The target is a hemerythrin-like domain-containing protein from Ancylomarina.

Target sequence: MEFSYQAPEKKVETIETYKSWDLDKLMAYIEKQYHQKIKTDINELIPPIDKVVRVHGESHPHLPAVRNLFLQLVAELNEHIKKEETIFNLIDDIKVDDNILNFELSSLAGNHLAFESVFENISELTNQFTAPEGACRTYKLVYDLLRTFNEKLNHYRELEHDVLFEKIKK

Starting minibinder: SAEKRRLLREILRVAQRIVDRMRAQGASDAQIGKFLDLVLENIGEAKRSGNPVEDLRDQLRALEAAEASQ

Computed backbone of the complex, before any changes:
Amino acid sequence: MEFSYQAPEKKVETIETYKSWDLDKLMAYIEKQYHQKIKTDINELIPPIDKVVRVHGESHPHLPAVRNLFLQLVAELNEHIKKEETIFNLIDDIKVDDNILNFELSSLAGNHLAFESVFENISELTNQFTAPEGACRTYKLVYDLLRTFNEKLNHYRELEHDVLFEKIKK
Amino acid sequence: SAEKRRLLREILRVAQRIVDRMRAQGASDAQIGKFLDLVLENIGEAKRSGNPVEDLRDQLRALEAAEASQ
Repeated sequence: MEFSYQAPEKKVETIETYKSWDLDKLMAYIEKQYHQKIKTDINELIPPIDKVVRVHGESHPHLPAVRNLFLQLVAELNEHIKKEETIFNLIDDIKVDDNILNFELSSLAGNHLAFESVFENISELTNQFTAPEGACRTYKLVYDLLRTFNEKLNHYRELEHDVLFEKIKK
Repeated sequence: SAEKRRLLREILRVAQRIVDRMRAQGASDAQIGKFLDLVLENIGEAKRSGNPVEDLRDQLRALEAAEASQ
């Protein structure tokens, strides 16, 4: 008998792990690991984005467009998080009315499609987050941060669509 | 508090009746969604205010008045 087993842990929280949690734990996890982290990531992304647009924007006119799309996404994410935290705070009251609950969940799901659409445009403008040959360090950093942020949004969408919304419904 | 929870449930019940009437009158899902977003936003603002119970009562009265106009 193997004495002690610890699988190599790259991700502690898989979809099956999330499904095993009660709703309160999952909501707290989303607030801490997604809502708070997304706000931190946005704050870390804005200054270097502003810098590359200031320094390179005339010769690389797609960079101002990337910044505008990112700011649009930030506004939409802030509204999504605000609405979702309101729903979390009111969940016991909202669950007694399936019609209102279902409308709000559909709206949250639709927001994730909008985030995906905005990032598809950013990905095209950045040639799949590939900095040009010889790009400066800040230019490369912005593209790496955008790619990583997009991956976080994809995980956020999957967690909410595949686990959270199903747990809220029942 | 028990009074806040009671007011929240009453607000959501009135909002549901308004939504039912909106749907019967042909309102789109987008129009209904905008109304519900406003209801939830106002609940959130009331809970963060200096007098949440009074603000929730005011919201309930406003919703009841809107229902009566429908």

All structures and binding effects described here are computed, and none has been measured.

## Round 1: positions 5, 16 and 38

What follows from changing the binder's R to K at position 5, Q to S at position 16 and L to G at position 38? Q16 rests against the target's D97, N99 and I100, while R5 and L38 have no steady contact.

Predicted binding is greatly improved, and all three changes are kept. S16 hydrogen-bonds to the target's D97 and N99 and still touches I100. K5 settles against the target's D93 and I94, while G38 makes no contact. The binder's R9 also reaches target I94, and its D20 and R23 hydrogen-bond to target N99. A small serine may let the first helix sit closer, though the credit cannot be divided among the changes.

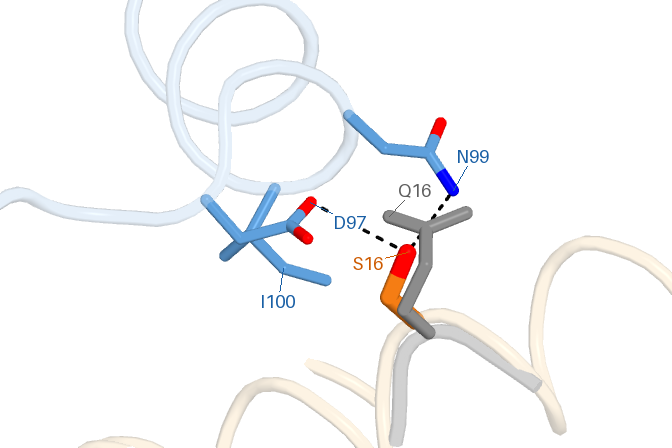
Q to S at position 16, with the old side chain in gray, the new one in orange and the target's D97, N99 and I100 in blue. These views use one predicted model apiece and draw its polar contacts as dashes; some don't hold up in repeat predictions, and the text doesn't count them.

## Round 2: position 48

Does R to K at position 48 matter, when the arginine has no steady hold on the target?

Computed binding goes down, so R48 stays. The lysine makes no contact either. The binder's K5 gains a salt bridge with target D93, but K5 and R9 both leave target I94. The contacts do not explain how position 48 causes this.

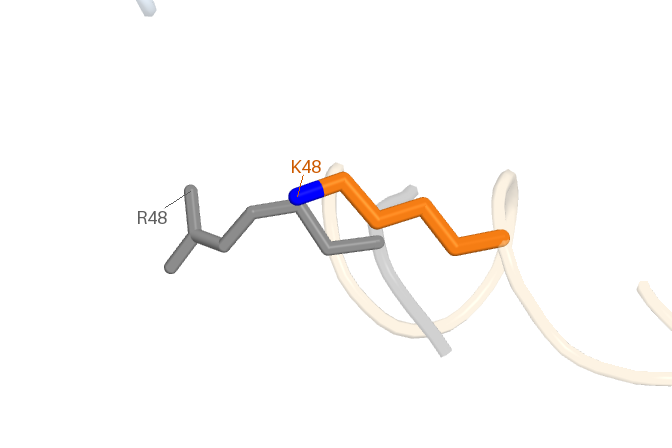
R to K at position 48, with no target residue near enough to draw.

## Round 3: positions 29 and 36

How does the binder fare with D to I at position 29 and L to H at position 36? Both original residues lie against the target's F103, and L36 also meets I100.

Predicted affinity is much lower, and the pair is dropped. The binder can no longer be placed reliably, so there are no new contacts to read. A polar histidine may suit this hydrophobic patch poorly, but either change could be responsible.

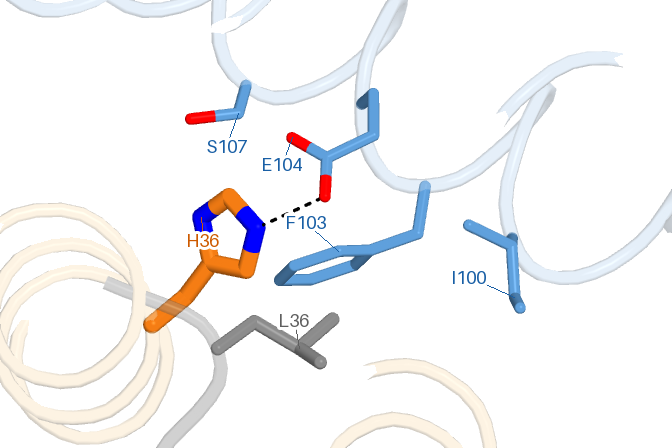
L to H at position 36, with the target's I100, F103, E104 and S107.

## Round 4: position 19

V19, in the binder's first helix, only grazes the target's N99 and I100. What does V to M at position 19 do?

The change is computed to be favorable and joins the best design so far. M19 packs against the target's N99 and F103. Its longer, flexible, nonpolar side chain probably spans a gap to the aromatic ring that valine cannot.

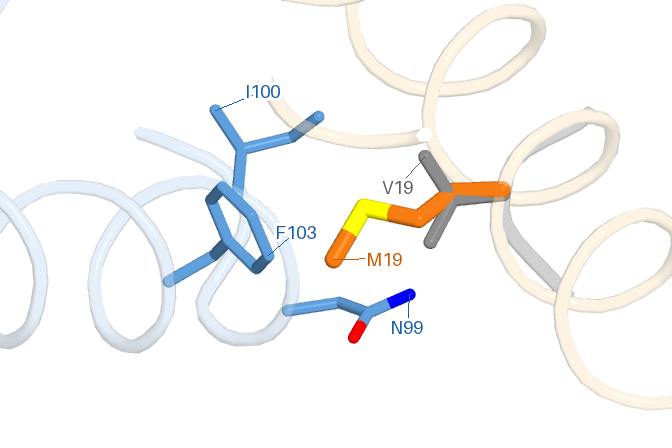
V to M at position 19, with the target's N99, I100 and F103.

## Round 5: position 19

What about M to A at position 19, where the methionine meets the target's N99 and F103?

Computed binding goes down sharply, and M19 is retained. Alanine has no steady contact, and farther along the helix the binder's K5 and R9 lose target I94. A lone methyl group seems too short to anchor the helix against target F103.

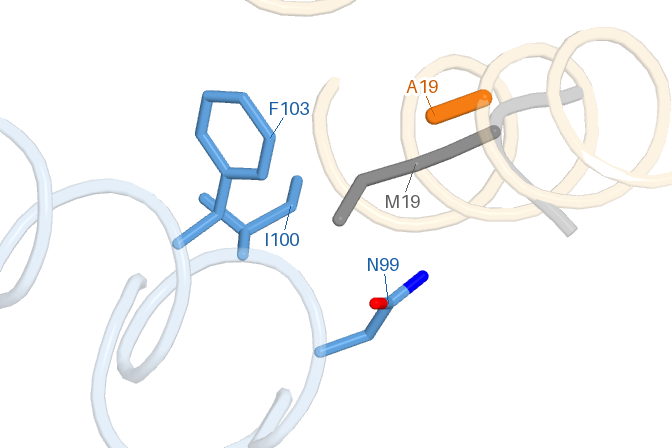
M to A at position 19, with the target's N99, I100 and F103.

## Round 6: positions 16 and 41

S16 hydrogen-bonds to the target's D97 and N99 and touches I100, while E41 just brushes the target's K82. What comes of S to Y at position 16 with E to W at position 41?

Predicted binding is reduced, and neither change is kept. Y16 lies against the target's N99 and I100 without serine's hydrogen bonds, and W41 finds no steady partner. Losing those bonds is a plausible cause, although the tryptophan may contribute.

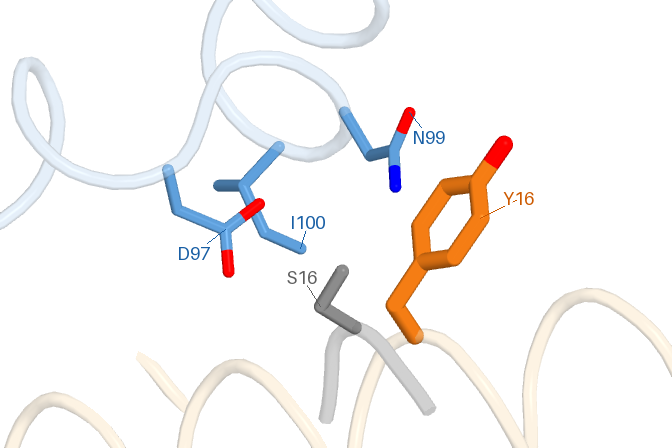
S to Y at position 16, with the target's D97, N99 and I100.

## Round 7: positions 8 and 36

What is the effect of L to A at position 8 and L to Y at position 36? L8 touches the target's L90 and I94, and L36 its I100 and F103.

Predicted affinity is far lower, so both leucines remain. The binder shifts on the target: A8 retains target L90 but loses I94, and Y36 meets target I94 and I100 while leaving F103. Shrinking one side chain and enlarging another probably upsets the fit of the two helices.

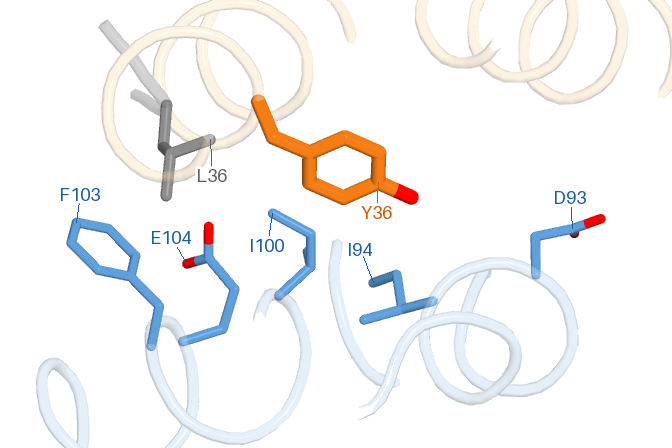
L to Y at position 36, with the target's D93, I94, I100, F103 and E104.

## Round 8: positions 37 and 47

D37 forms a salt bridge with the target's K83 but sits near its like-charged E104. K47 hydrogen-bonds to the target's N89 and forms a salt bridge with D93. How do D to N at position 37 and K to R at position 47 compare?

Predicted binding is essentially unchanged, and the changes are not adopted. N37 hydrogen-bonds to target K83, while R47 keeps the bridge to target D93 and leans on N89. Removing the charge at position 37 gives up both an attraction and a repulsion, which may cancel.

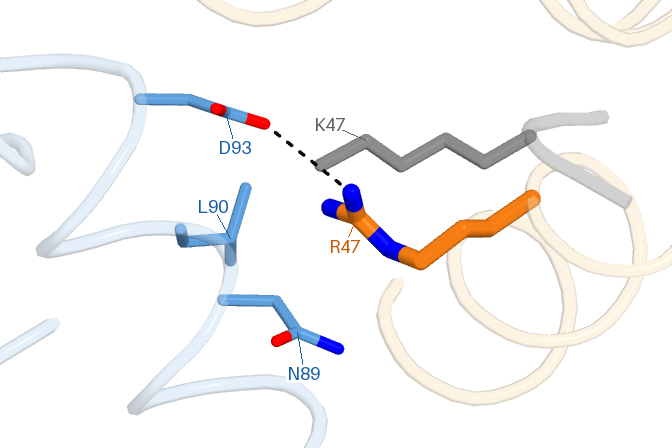
K to R at position 47, with the target's N89, L90 and D93.

## Round 9: positions 19 and 32

What happens when M to A at position 19 comes with I to V at position 32? Both original residues touch the target's F103, and M19 also touches N99.

The pair is computed to be strongly unfavorable and is set aside. A19 only skims target N99, and V32 has no steady contact, so both let go of target F103. The alanine alone causes a large predicted loss, leaving the valine's share unclear.

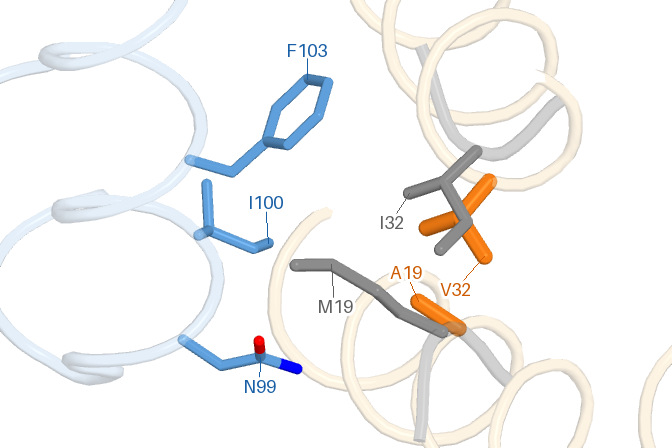
M to A at position 19 and I to V at position 32, with the target's N99, I100 and F103.

## Round 10: position 59

Q59, in the binder's third helix, makes no steady contact with the target. Does Q to L at position 59 make a difference?

Computed binding stays about level, and Q59 remains. Leucine does not engage the target either, so its added hydrophobic surface presumably has nothing there to bury against.

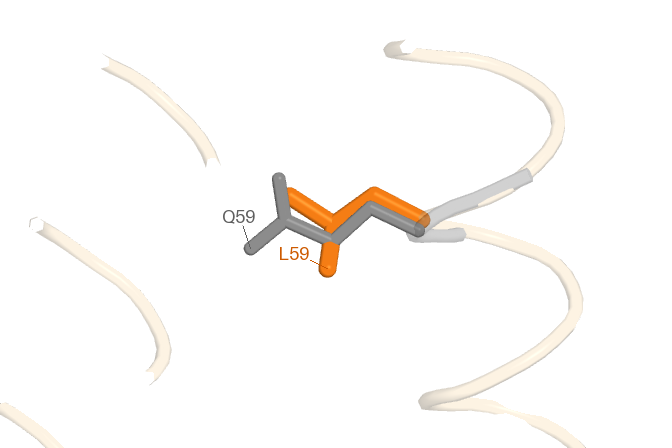
Q to L at position 59, with no target residue close enough to show.

## Round 11: positions 19 and 40

Where do M to P at position 19 and L to V at position 40 lead? M19 contacts the target's N99 and F103, and L40 its T86 and E104.

Predicted binding is greatly reduced, and both changes are discarded. V40 keeps the same partners, but P19 has none, and the binder's S16 loses its hydrogen bond to target D97. Proline lacks the backbone NH that a helix relies on and cannot match methionine's reach. That makes it the likelier cause, though it is not tested alone.

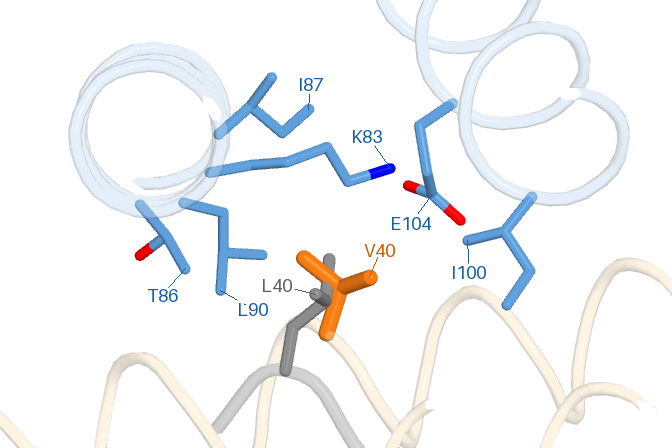
L to V at position 40, with the target's K83, T86, I87, L90, I100 and E104.

## Round 12: position 36

L36, in the binder's second helix, sits against the target's I100 and F103. What does L to S at position 36 bring?

Computed binding goes down steeply, so the leucine stays. S36 hydrogen-bonds to target E104 but gives up both hydrophobic partners. The new bond apparently cannot repay the lost packing. Together with the histidine and tyrosine rounds, this suggests a need for a medium-sized nonpolar side chain.

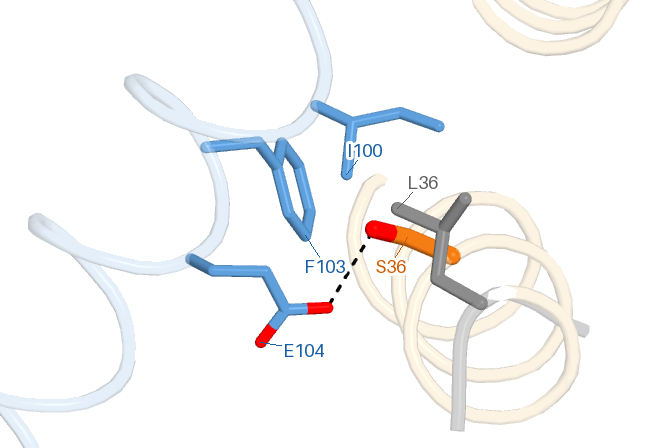
L to S at position 36, with the target's I100, F103 and E104.

## Round 13: positions 12, 15 and 23

How does the binder respond to L to F at position 12, A to V at position 15 and R to K at position 23? L12 lightly touches the target's L90, I94, V96, D97 and I100. A15 grazes target I100, and R23 hydrogen-bonds to target N99.

Predicted affinity is much lower, and none of the three is kept. F12 packs against target L90, I94 and I100, and V15 against I100. However, K23 loses the hydrogen bond to target N99, and the binder's S16 loses its bond to target D97. The added bulk may prop the helix away from these polar partners.

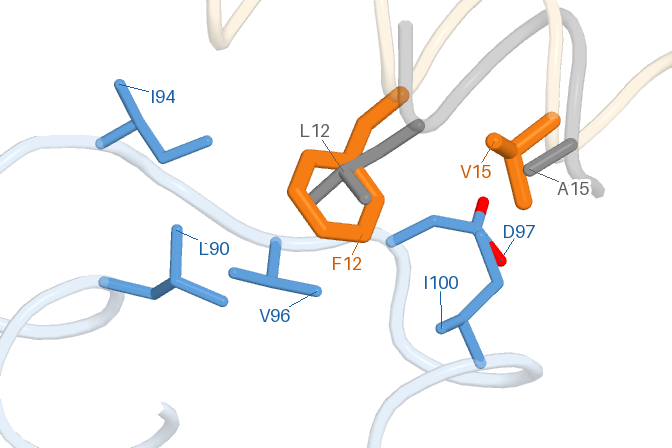
L to F at position 12 and A to V at position 15, with the target's L90, I94, V96, D97 and I100.

## Round 14: positions 16, 29 and 48

S16 hydrogen-bonds to the target's D97 and N99, D29 rests on target F103, and R48 has no steady partner. What results from S to N at position 16, D to N at position 29 and R to K at position 48?

The set is computed to be highly unfavorable and is dropped. N16 still bonds to target D97 and touches I100 but loses N99. N29 only brushes target F103, and K48 makes no contact. The lysine lowers computed binding by itself, and the lost bonds to target N99 may deepen the fall.

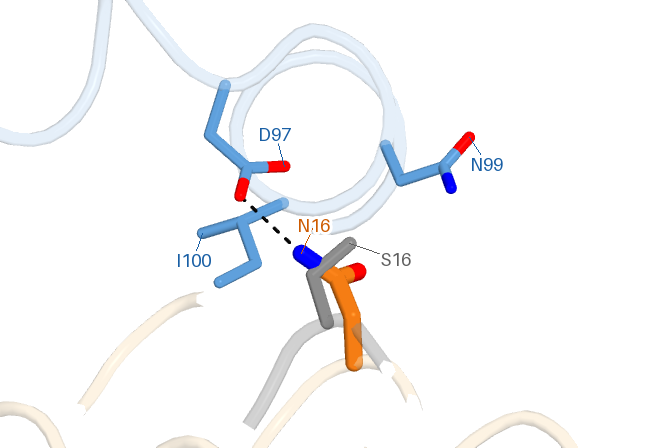
S to N at position 16, with the target's D97, N99 and I100.

## Round 15: positions 12 and 43

What do L to Y at position 12 and I to L at position 43 do together? Both original residues graze the target's L90, and L12 also skims its I94, V96, D97 and I100.

Predicted binding is reduced, so the best design so far stands. Y12 presses on target D93, I94, D97 and I100, and L43 on L90. Meanwhile the binder's L8 loses target L90, and its S16 loses target I100. As with phenylalanine, a ring at position 12 may displace its neighbors, though neither substitution is tested alone.

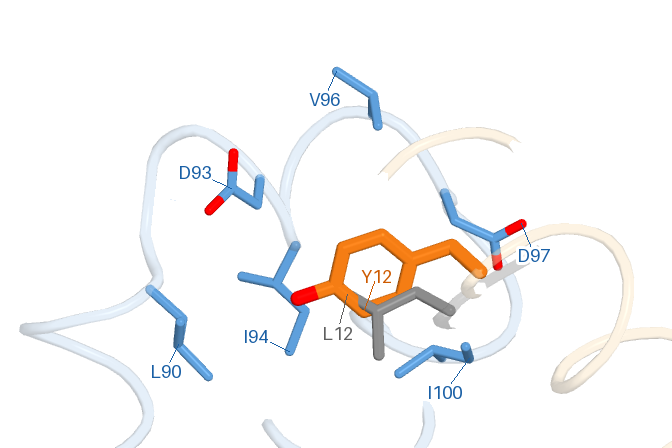
L to Y at position 12, with the target's L90, D93, I94, V96, D97 and I100.

## Round 16: position 19

With methionine lying against the target's N99 and F103, how does M to R at position 19 compare?

Computed binding goes down by a wide margin, and M19 stays. R19 touches target N99 but not F103, and the binder's S16 loses its backbone hydrogen bond to target N99. Length alone seems insufficient: this site appears to need a nonpolar tip as well.

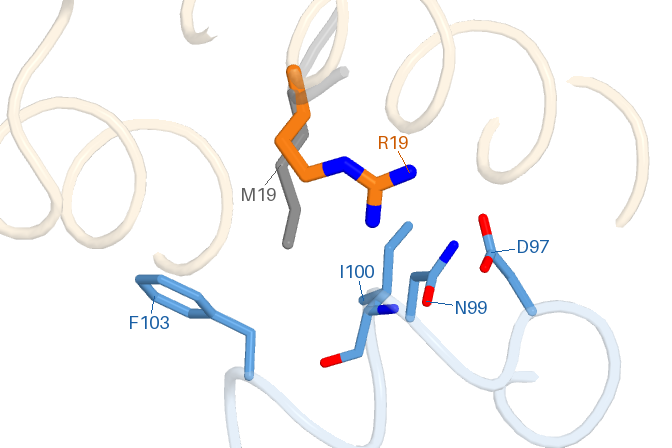
M to R at position 19, with the target's D97, N99, I100 and F103.

## Round 17: positions 2 and 29

A2 has no steady contact, and D29 lies against the target's F103. What follows from A to E at position 2 and D to N at position 29?

Predicted affinity is about the same, and the pair is not carried forward. E2 makes no contact, while N29 lies against target F103 as the aspartate does. Their similar shapes may matter more here than charge.

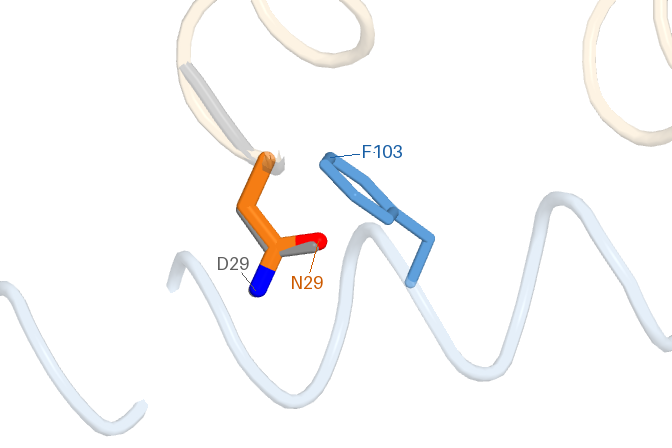
D to N at position 29, with the target's F103.

## Round 18: positions 29 and 47

What if D to N at position 29 is paired with K to Y at position 47? D29 touches target F103, while K47 has a hydrogen bond to target N89 and a salt bridge with target D93.

Predicted binding is improved, and both changes are kept. N29 stays on target F103. Y47 packs against the target's N89, L90 and D93, and hydrogen-bonds to D93 and the backbone of N89. The binder's K4 now forms a salt bridge with target D93. Since N29 makes little difference in the previous round, the gain probably comes from tyrosine, which offers a broad ring for packing along with a hydroxyl for hydrogen bonding.

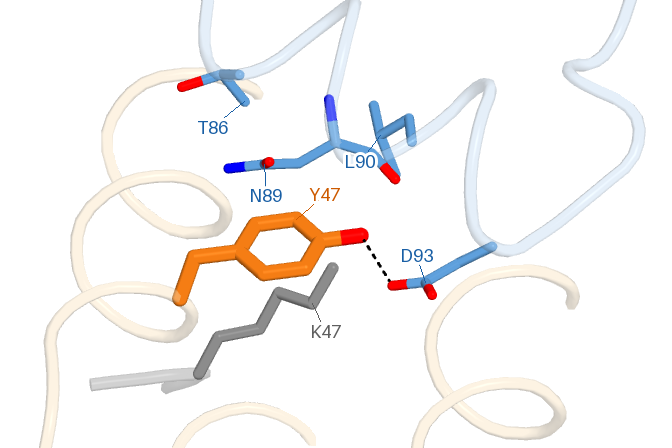
K to Y at position 47, with the target's T86, N89, L90 and D93.

## What this target wants

The best design overall comes from round 18. It carries K5, S16, M19, N29, G38 and Y47, its interface is modelled with confidence, and its predicted affinity is far higher than at the start.

Final minibinder: SAEKKRLLREILRVASRIMDRMRAQGASNAQIGKFLDGVLENIGEAYRSGNPVEDLRDQLRALEAAEASQ

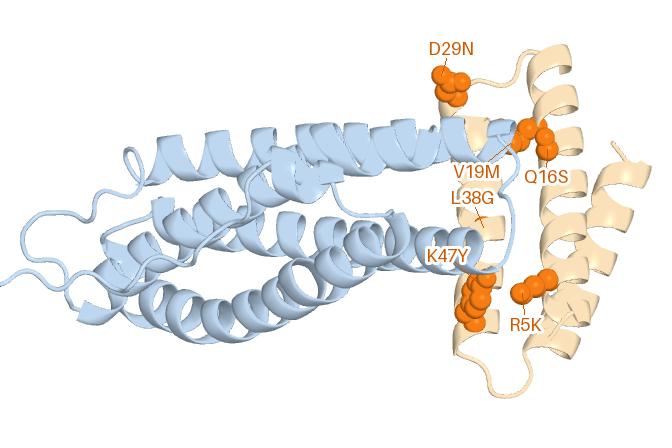
The whole final complex, with the target in pale blue, the binder in pale orange and the side chains that differ from the start as orange spheres.

The predictions favor nonpolar packing from the binder's first two helices onto the target's L90, I94, I100 and F103. The clearest evidence comes from binder positions 19 and 36, which both reach target F103: position 19 does best with a long, flexible methionine and position 36 with leucine. L8, L12, I32, L40 and I43 complete the binder's packing, though they are only ever changed alongside other positions.

Around that core, the predictions favor a small hydrogen-bonding serine at position 16, facing the target's D97 and N99, supported by the binder's D20 and R23. They also favor tyrosine at position 47 beside the target's N89, L90 and D93. In the final model, the binder's K4, D37 and E41 form salt bridges with the target's D93, K83 and K82, respectively.

The predictions argue against short or charged side chains at position 19, serine at position 36 and, for unclear reasons, lysine at position 48. From combined changes, they also caution against proline at position 19, aromatic rings at positions 12 and 36, and larger residues at position 16. Added bulk appears to help when it reaches a partner without displacing the contacts already in place.